The starting design was a helical minibinder of 93 residues, directed at a carrier domain-containing protein from Gammaproteobacteria. The target sequence may represent just one domain of that protein.

Target: MWCNHVIIKINHREEFMDTLIELLTNTFGIDESEINRYKTLEDMGLDSICIVELQVEIERKFSKKDGSLTLINTDTLDNILMKLDDI

Starting design: LREQVAKIPSMNQEELLQLLYLLAAEVYRMIDEGASIAEAEDMYSIIEDAVRKVEKKRKKANKDDKKFDKRLIKVLKKLLRALEEAIEEIESQ

The predicted pose of the binder on its target:
Amino acid sequence: MWCNHVIIKINHREEFMDTLIELLTNTFGIDESEINRYKTLEDMGLDSICIVELQVEIERKFSKKDGSLTLINTDTLDNILMKLDDI
Amino acid sequence: LREQVAKIPSMNQEELLQLLYLLAAEVYRMIDEGASIAEAEDMYSIIEDAVRKVEKKRKKANKDDKKFDKRLIKVLKKLLRALEEAIEEIESQ
């Protein structure tokens, strides 16, 4: 149980990060070289409409309830991952 | 959703963002969970109406709202394409 729980957490984090990067590059056209954990969504060039699109895509990809995730323009990738862990 | 689309001419940007969320979430829920062709075509007509209303709103909008409305129309049209692809997939079965 203990080791299994830790392994599951590590896999989810890497899967979540890979999925987020893939969404940003494929759906929103952001160059992978411009993506790092210190940039906010606004810094990466996402406007309010893009952030709504991203929120919907993340809820879909991670099988989260509609409206459970709230993204703001100052969120970083780490902030998004923390929000996903909380819901 | 038809009632909310009807109110587009009086909506501000926050209200339009909320409506976009509802439309997008419902479209992708239908795609992921499956919908009848009738349900998908009904949603298509709702979003077509939304596009027409935002286009009409955009003609009278100030500079900042015109840019927002143009972006919104682009995303609504992406939803229409997603529905078209879903309908074609169902029909090809």

All complexes described here were modelled, and the binding outcomes are predictions drawn from those models rather than measurements.

The binder rested its second and fourth helices against a helix of the target. On helix 2, Leu17 lay against target Ser48, Ile49 and Val52, and Leu20 also met Val52. Binder Tyr21 fitted among target Val52, Gln55, Val56, Glu59 and Gly67, hydrogen bonding to Glu59 and the Gly67 backbone. Further along, binder Tyr28 leaned on target Arg60, which formed a salt bridge with binder Asp32.

On helix 4, Phe68 and Val75 contacted target Ile49, with Val75 also reaching Glu53. Binder Arg71 and Lys78 formed salt bridges with target Asp47 and Glu53, respectively. This design was the first incumbent, the best so far, on which substitutions were made.

## Design 1

With L20I, Y28K and R71D, the design ranked far lower than the incumbent. It could not be placed reliably on the target, so explanations rest on the old contacts. Lysine replaced the ring beside target Arg60, and aspartate replaced the partner of target Asp47, plausibly creating repulsion at both ends of the interface.

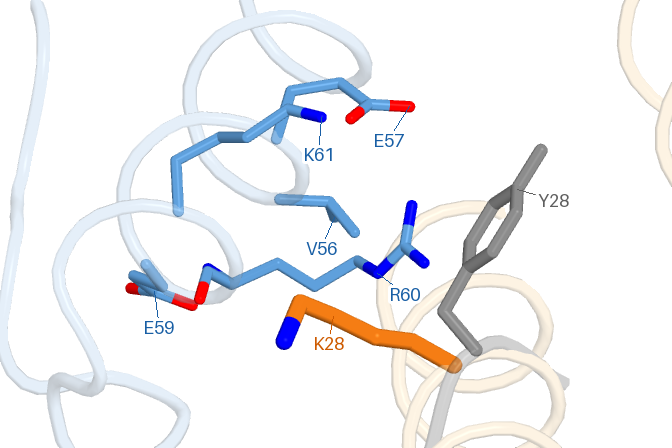
Y28K laid onto the incumbent's pose, with the old side chain in gray, the new one in orange, and target residues including Val56 and Arg60 in blue. Only one of the repeated predictions is pictured each time, with dashes for its possible hydrogen bonds; the discussion ignores those that don't recur across predictions.

## Design 2

D32E and R71N greatly reduced predicted binding, and no dependable pose emerged. Glutamate kept the charge that had paired with target Arg60, though on a longer arm, whereas the short, neutral asparagine could not form a salt bridge with target Asp47. The latter seems the likelier cause, but the two were not separated.

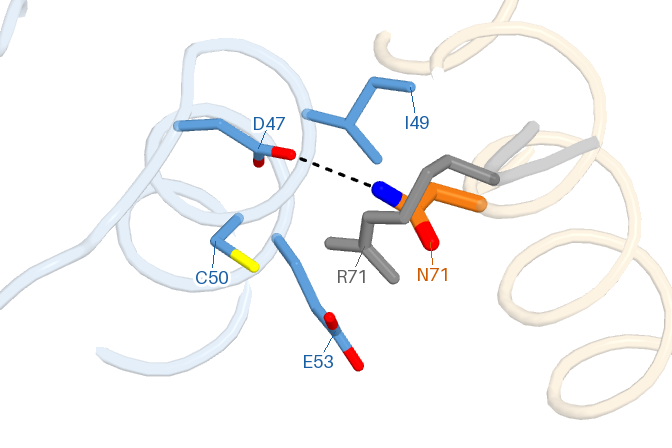
R71N beside target Asp47, Ile49, Cys50 and Glu53.

## Design 3

The combination of L17A, Y21E and K78Q came out far behind in the prediction, with its placement uncertain. Alanine offered less cover for target Ile49 and Val52, and glutamine lacked the charge that had complemented target Glu53. Glutamate removed the well-embedded tyrosine ring and would have brought a negative charge near target Glu59. Any of these could have contributed.

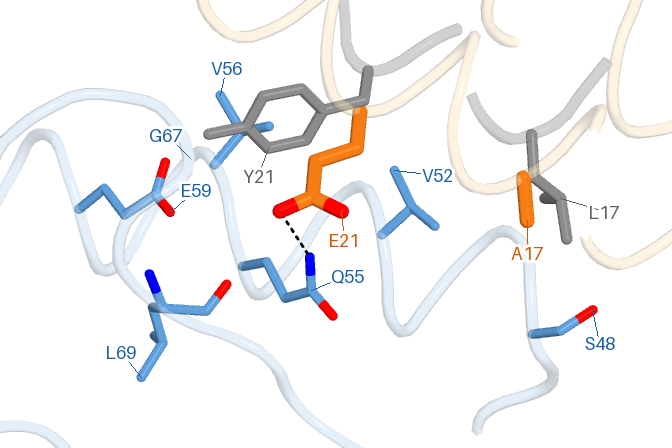
Y21E and L17A with target residues including Ser48, Val52, Glu59 and Gly67.

## Design 4

D32N, R71Y and K78I made the modelled interaction much weaker. The original side chains had formed salt bridges with target Arg60, Asp47 and Glu53, and every replacement was neutral. The lack of a credible pose suggested that added nonpolar surface was a poor exchange for charge pairing.

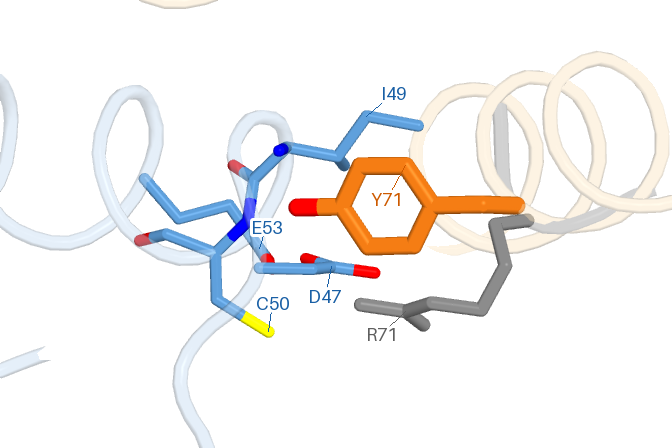
R71Y overlaid on the incumbent's pose near target Asp47 and Ile49.

## Design 5

Predicted binding fell sharply with L20F, R71L and K78Y. The binder lost the positive charges that had faced target Asp47 and Glu53, while a rigid phenyl ring may have crowded target Val52 where leucine had fitted. The model was too uncertain to show new contacts.

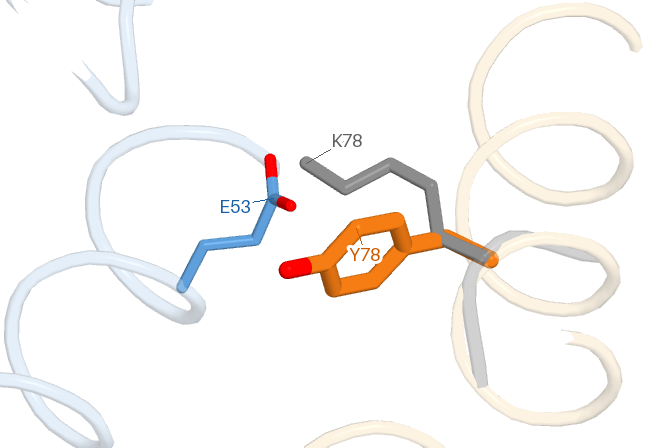
K78Y superimposed on the incumbent's pose beside target Glu53.

## Design 6

A design carrying L20M, D32Q, L72R and K78M ranked far lower and had no well-defined pose. Glutamine and methionine could not maintain the salt bridges to target Arg60 and Glu53. Binder Leu72 had only grazed target Ile49, but arginine there would have put a charge beside a hydrophobic patch, possibly adding to the cost.

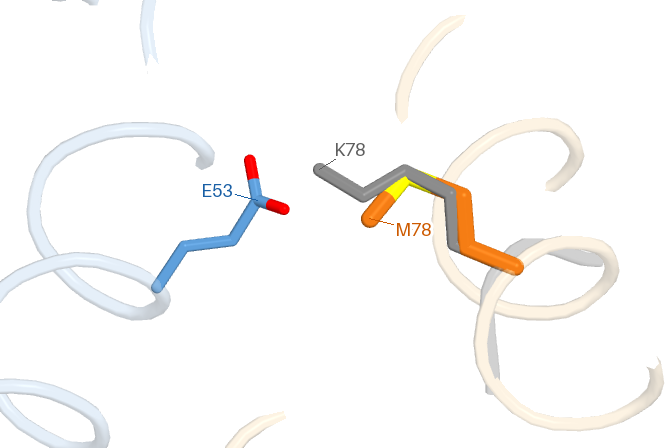
K78M laid onto the incumbent's pose next to target Glu53.

## Design 7

L20I, Y21R, A24L and Y28V reduced predicted binding. Binder Arg21 formed a salt bridge with target Glu59 and a hydrogen bond to the Leu69 backbone, but lacked tyrosine's contact with Val56 and its bond to the Gly67 backbone. Binder Ile20 only brushed target Val52.

Meanwhile, binder Leu24 reached target Glu53 and Val56, and Val28 touched both Val56 and Arg60. These added contacts apparently did not make up for the altered fit at binder positions 20 and 21.

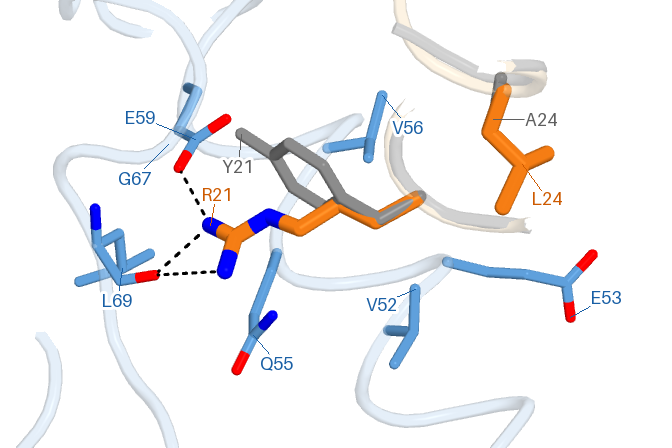
Y21R and A24L among target residues including Glu53, Val56, Glu59 and Leu69.

## Design 8

The modelled interaction became far weaker with L17D, A24K, A25F and F68H, leaving no trustworthy pose. Aspartate and histidine made the binder's cover for target Ile49 more polar, probably a poor match for that hydrocarbon side chain. Both alanines had sat at the edge of target Val56, where larger residues may have been hard to accommodate.

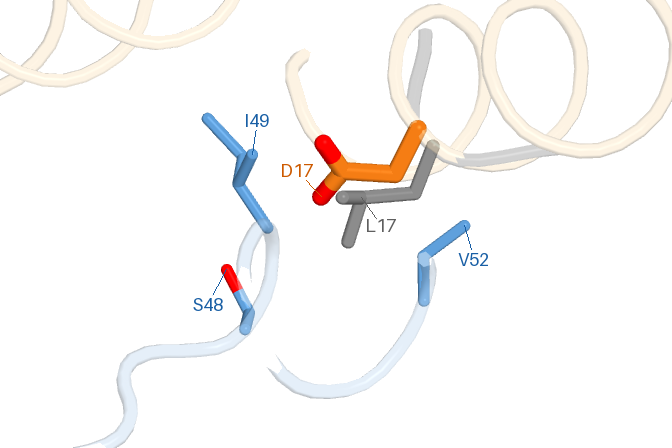
L17D overlaid on the incumbent's pose against target Ser48, Ile49 and Val52.

## Design 9

L20S together with A24Y left the design far behind in the prediction. Its position on the target was unresolved. Serine presumably gave up leucine's hydrophobic contact with target Val52, and tyrosine may have been too bulky for the space beside target Val56.

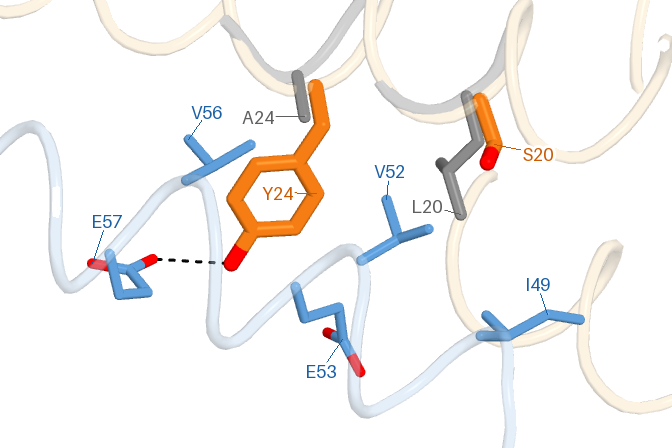
A24Y and L20S with target residues including Val52, Glu53 and Val56.

## Design 10

After L20N, R71N and V75L, predicted binding was greatly reduced and no convincing complex formed. The asparagines replaced a hydrophobic partner of target Val52 and the charged partner of target Asp47. Leucine also added bulk facing target Ile49 and Glu53, though its share of the loss was unknown.

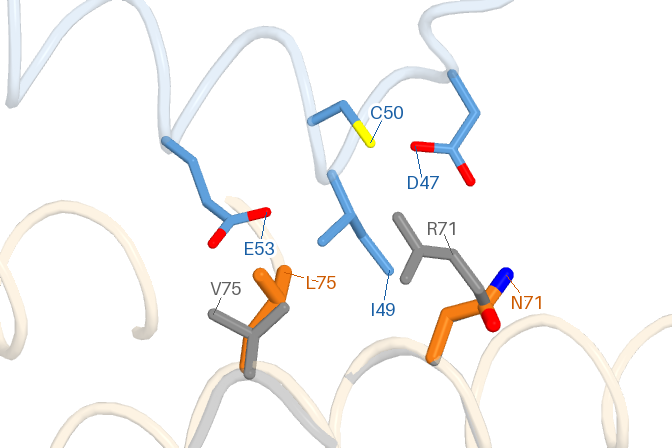
V75L and R71N superimposed on the incumbent's pose near target Asp47, Ile49 and Glu53.

## Design 11

A40L and V75A improved predicted binding. Binder Ala75 touched target Ile49 and Glu53 more lightly than valine had, but binder Leu20 and Arg71 both gained contact with Ile49. The smaller side chain may have let its neighbours settle around that residue. Position 40, on helix 3, had no consistent target contact before or after, although an indirect contribution remained possible. Both substitutions were carried forward in the new incumbent.

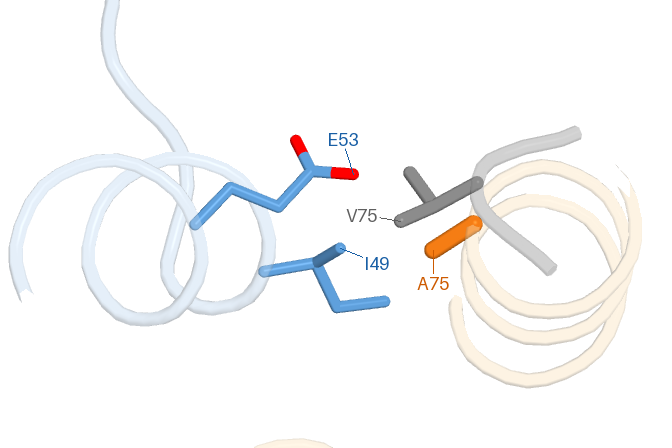
V75A facing target Ile49 and Glu53.

## Design 12

With Q18A, A24S, V27A and K60T, the design ranked higher and became the incumbent. Of these binder positions, only 24 engaged the target: alanine by now rested against target Val56, and serine preserved that contact. A small side chain evidently fitted there, but the contacts did not explain the gain.

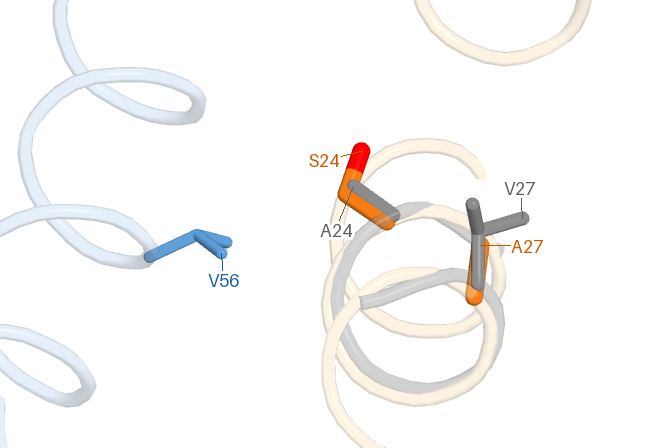
A24S and V27A with target Val56.

## Design 13

E26S, I37V and D64V strengthened the modelled interaction. These sites, on binder helices 2, 3 and 4, made no lasting contact with the target in either form. Removing negative charge might have suited the acidic target, but that was conjecture. All three substitutions passed into the new incumbent.

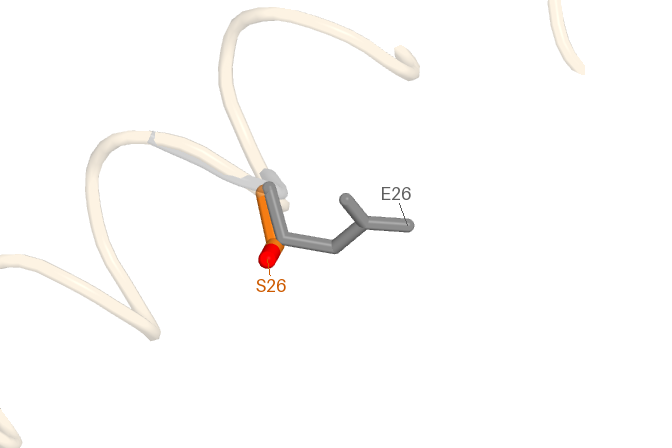
E26S, with no target residue close enough to be drawn.

## Design 14

R29Y and R71P put the design far behind the incumbent in the prediction. In the incumbent, binder Arg29 formed a salt bridge with Asp66 in a target loop, whereas tyrosine found no stable partner. Binder Pro71 still touched target Ile49 but lost the bridge to Asp47, and proline may also have strained helix 4. Firmer contact between binder Ala75 and target Glu53 did not compensate.

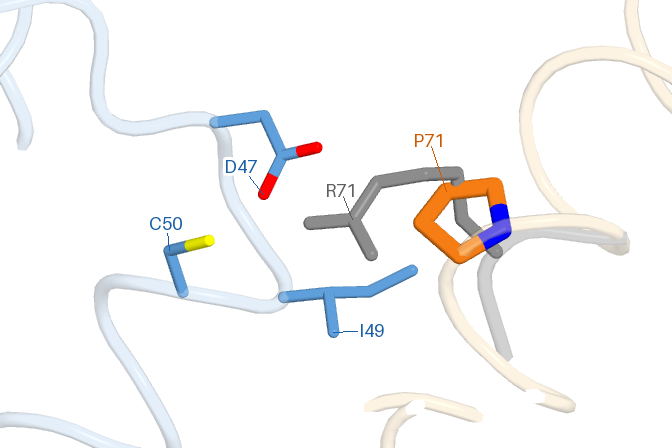
R71P beside target Asp47, Ile49 and Cys50.

## Design 15

S24T, R29Y and L72T reduced predicted binding by a large margin. Binder Tyr29 merely skimmed target Asp66, with the salt bridge gone. Binder Thr24 retained contact with target Val56, and Thr72 remained at the fringe of Ile49. Elsewhere, binder Leu20 lost its packing against target Val52, as did Tyr21 against Glu59, suggesting that helix 2 was seated less well.

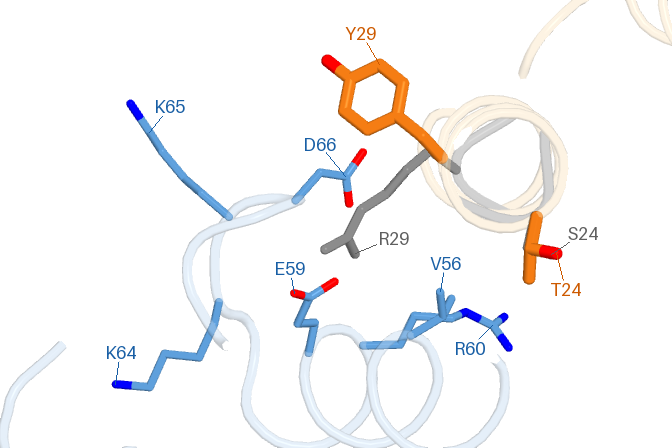
R29Y and S24T with target residues including Val56, Arg60 and Asp66.

## Design 16

The design with L20V, A25L, R29Y and F68L ranked far lower, and its pose could not be established. Smaller residues at binder positions 20 and 68 probably thinned the cover over target Ile49 and Val52. Near target Asp66, leucine added bulk while tyrosine removed the complementary charge.

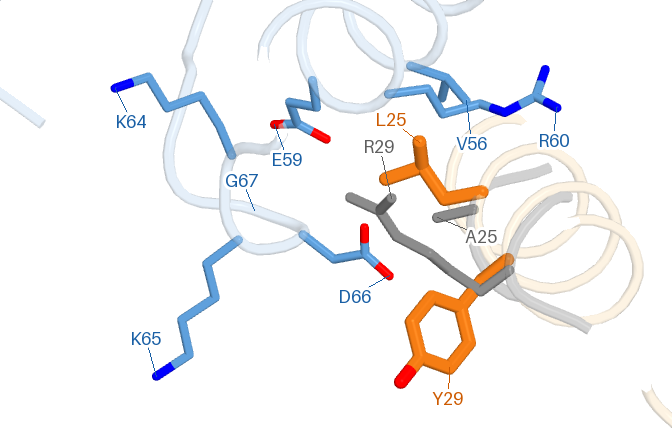
R29Y and A25L laid onto the incumbent's pose near target Val56, Glu59 and Asp66.

## Design 17

Y21H, R29N and R71D weakened the modelled interaction. Binder His21 hydrogen bonded to target Gln55 and Glu59, but lost the contact with Val56 and the bond to the Gly67 backbone. Binder Asn29 scarcely reached target Asp66, although Ala25 now lay against it. Binder Asp71 sat close to the like-charged target Asp47, and Leu20 lost contact with Ile49.

A smaller ring and poorer charge matching could account for the decline. Still, the complex kept a defined pose without either arginine, so neither was indispensable for docking in the model.

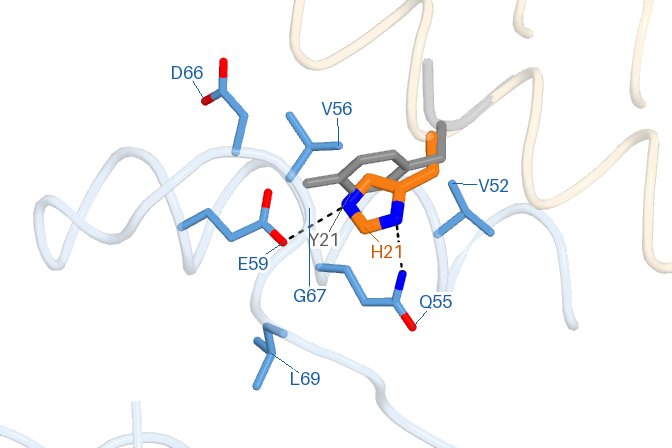
Y21H among target residues including Gln55, Val56, Glu59 and Gly67.

## Design 18

Predicted binding dropped steeply with D32Y and R71V, and the model gave no reliable placement. Neither replacement could sustain the former salt bridges to target Arg60 and Asp47, which may have helped orient the binder from opposite ends of the site.

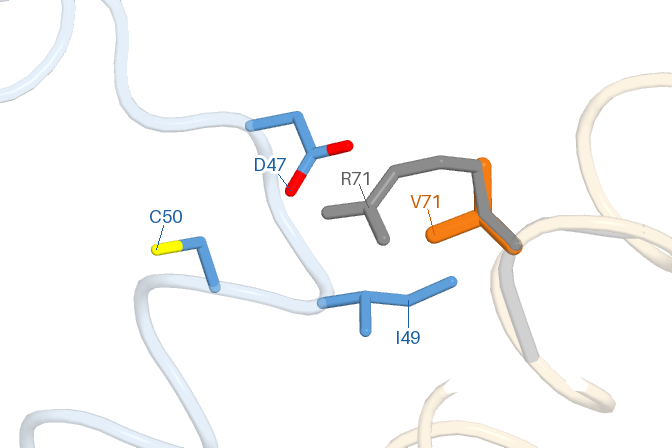
R71V overlaid on the incumbent's pose beside target Asp47, Ile49 and Cys50.

## The final design

Design 13 was the best overall. It carried Q18A, A24S, E26S, V27A, I37V, A40L, K60T, D64V and V75A, ranked far higher than the start, and had a confidently predicted interface.

Final sequence: LREQVAKIPSMNQEELLALLYLLSASAYRMIDEGASVAELEDMYSIIEDAVRKVEKKRKTANKVDKKFDKRLIKALKKLLRALEEAIEEIESQ

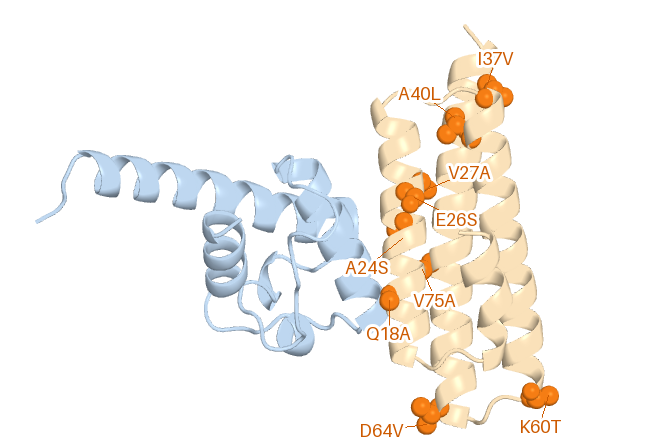
The final complex, with the target in pale blue, the binder in pale orange, and side chains that differ from the start as orange spheres.

## What the predictions favored

The predictions favored a hydrophobic centre over target Ile49 and Val52, supplied by binder Leu17, Leu20 and Phe68. Beside it, binder Tyr21 combined broad ring packing with hydrogen bonds to target Glu59 and the Gly67 backbone, and Tyr28 lay against target Arg60. Small residues suited binder positions 24 (serine or alanine) and 75 (alanine). Around this centre, the preferred designs matched charges: binder Arg29 with target Asp66, Asp32 with Arg60, Arg71 with Asp47, and Lys78 with Glu53.

Designs ranked lower when they neutralized or reversed those charges, made the hydrophobic centre polar, replaced binder Leu20 or Tyr21, or put bulky residues at binder positions 24, 25 or 75. Because substitutions always came in groups, these preferences are inferences from combinations. The predicted gains came from designs that preserved the main contacts, kept positions 24 and 75 small, and otherwise varied residues outside the interface.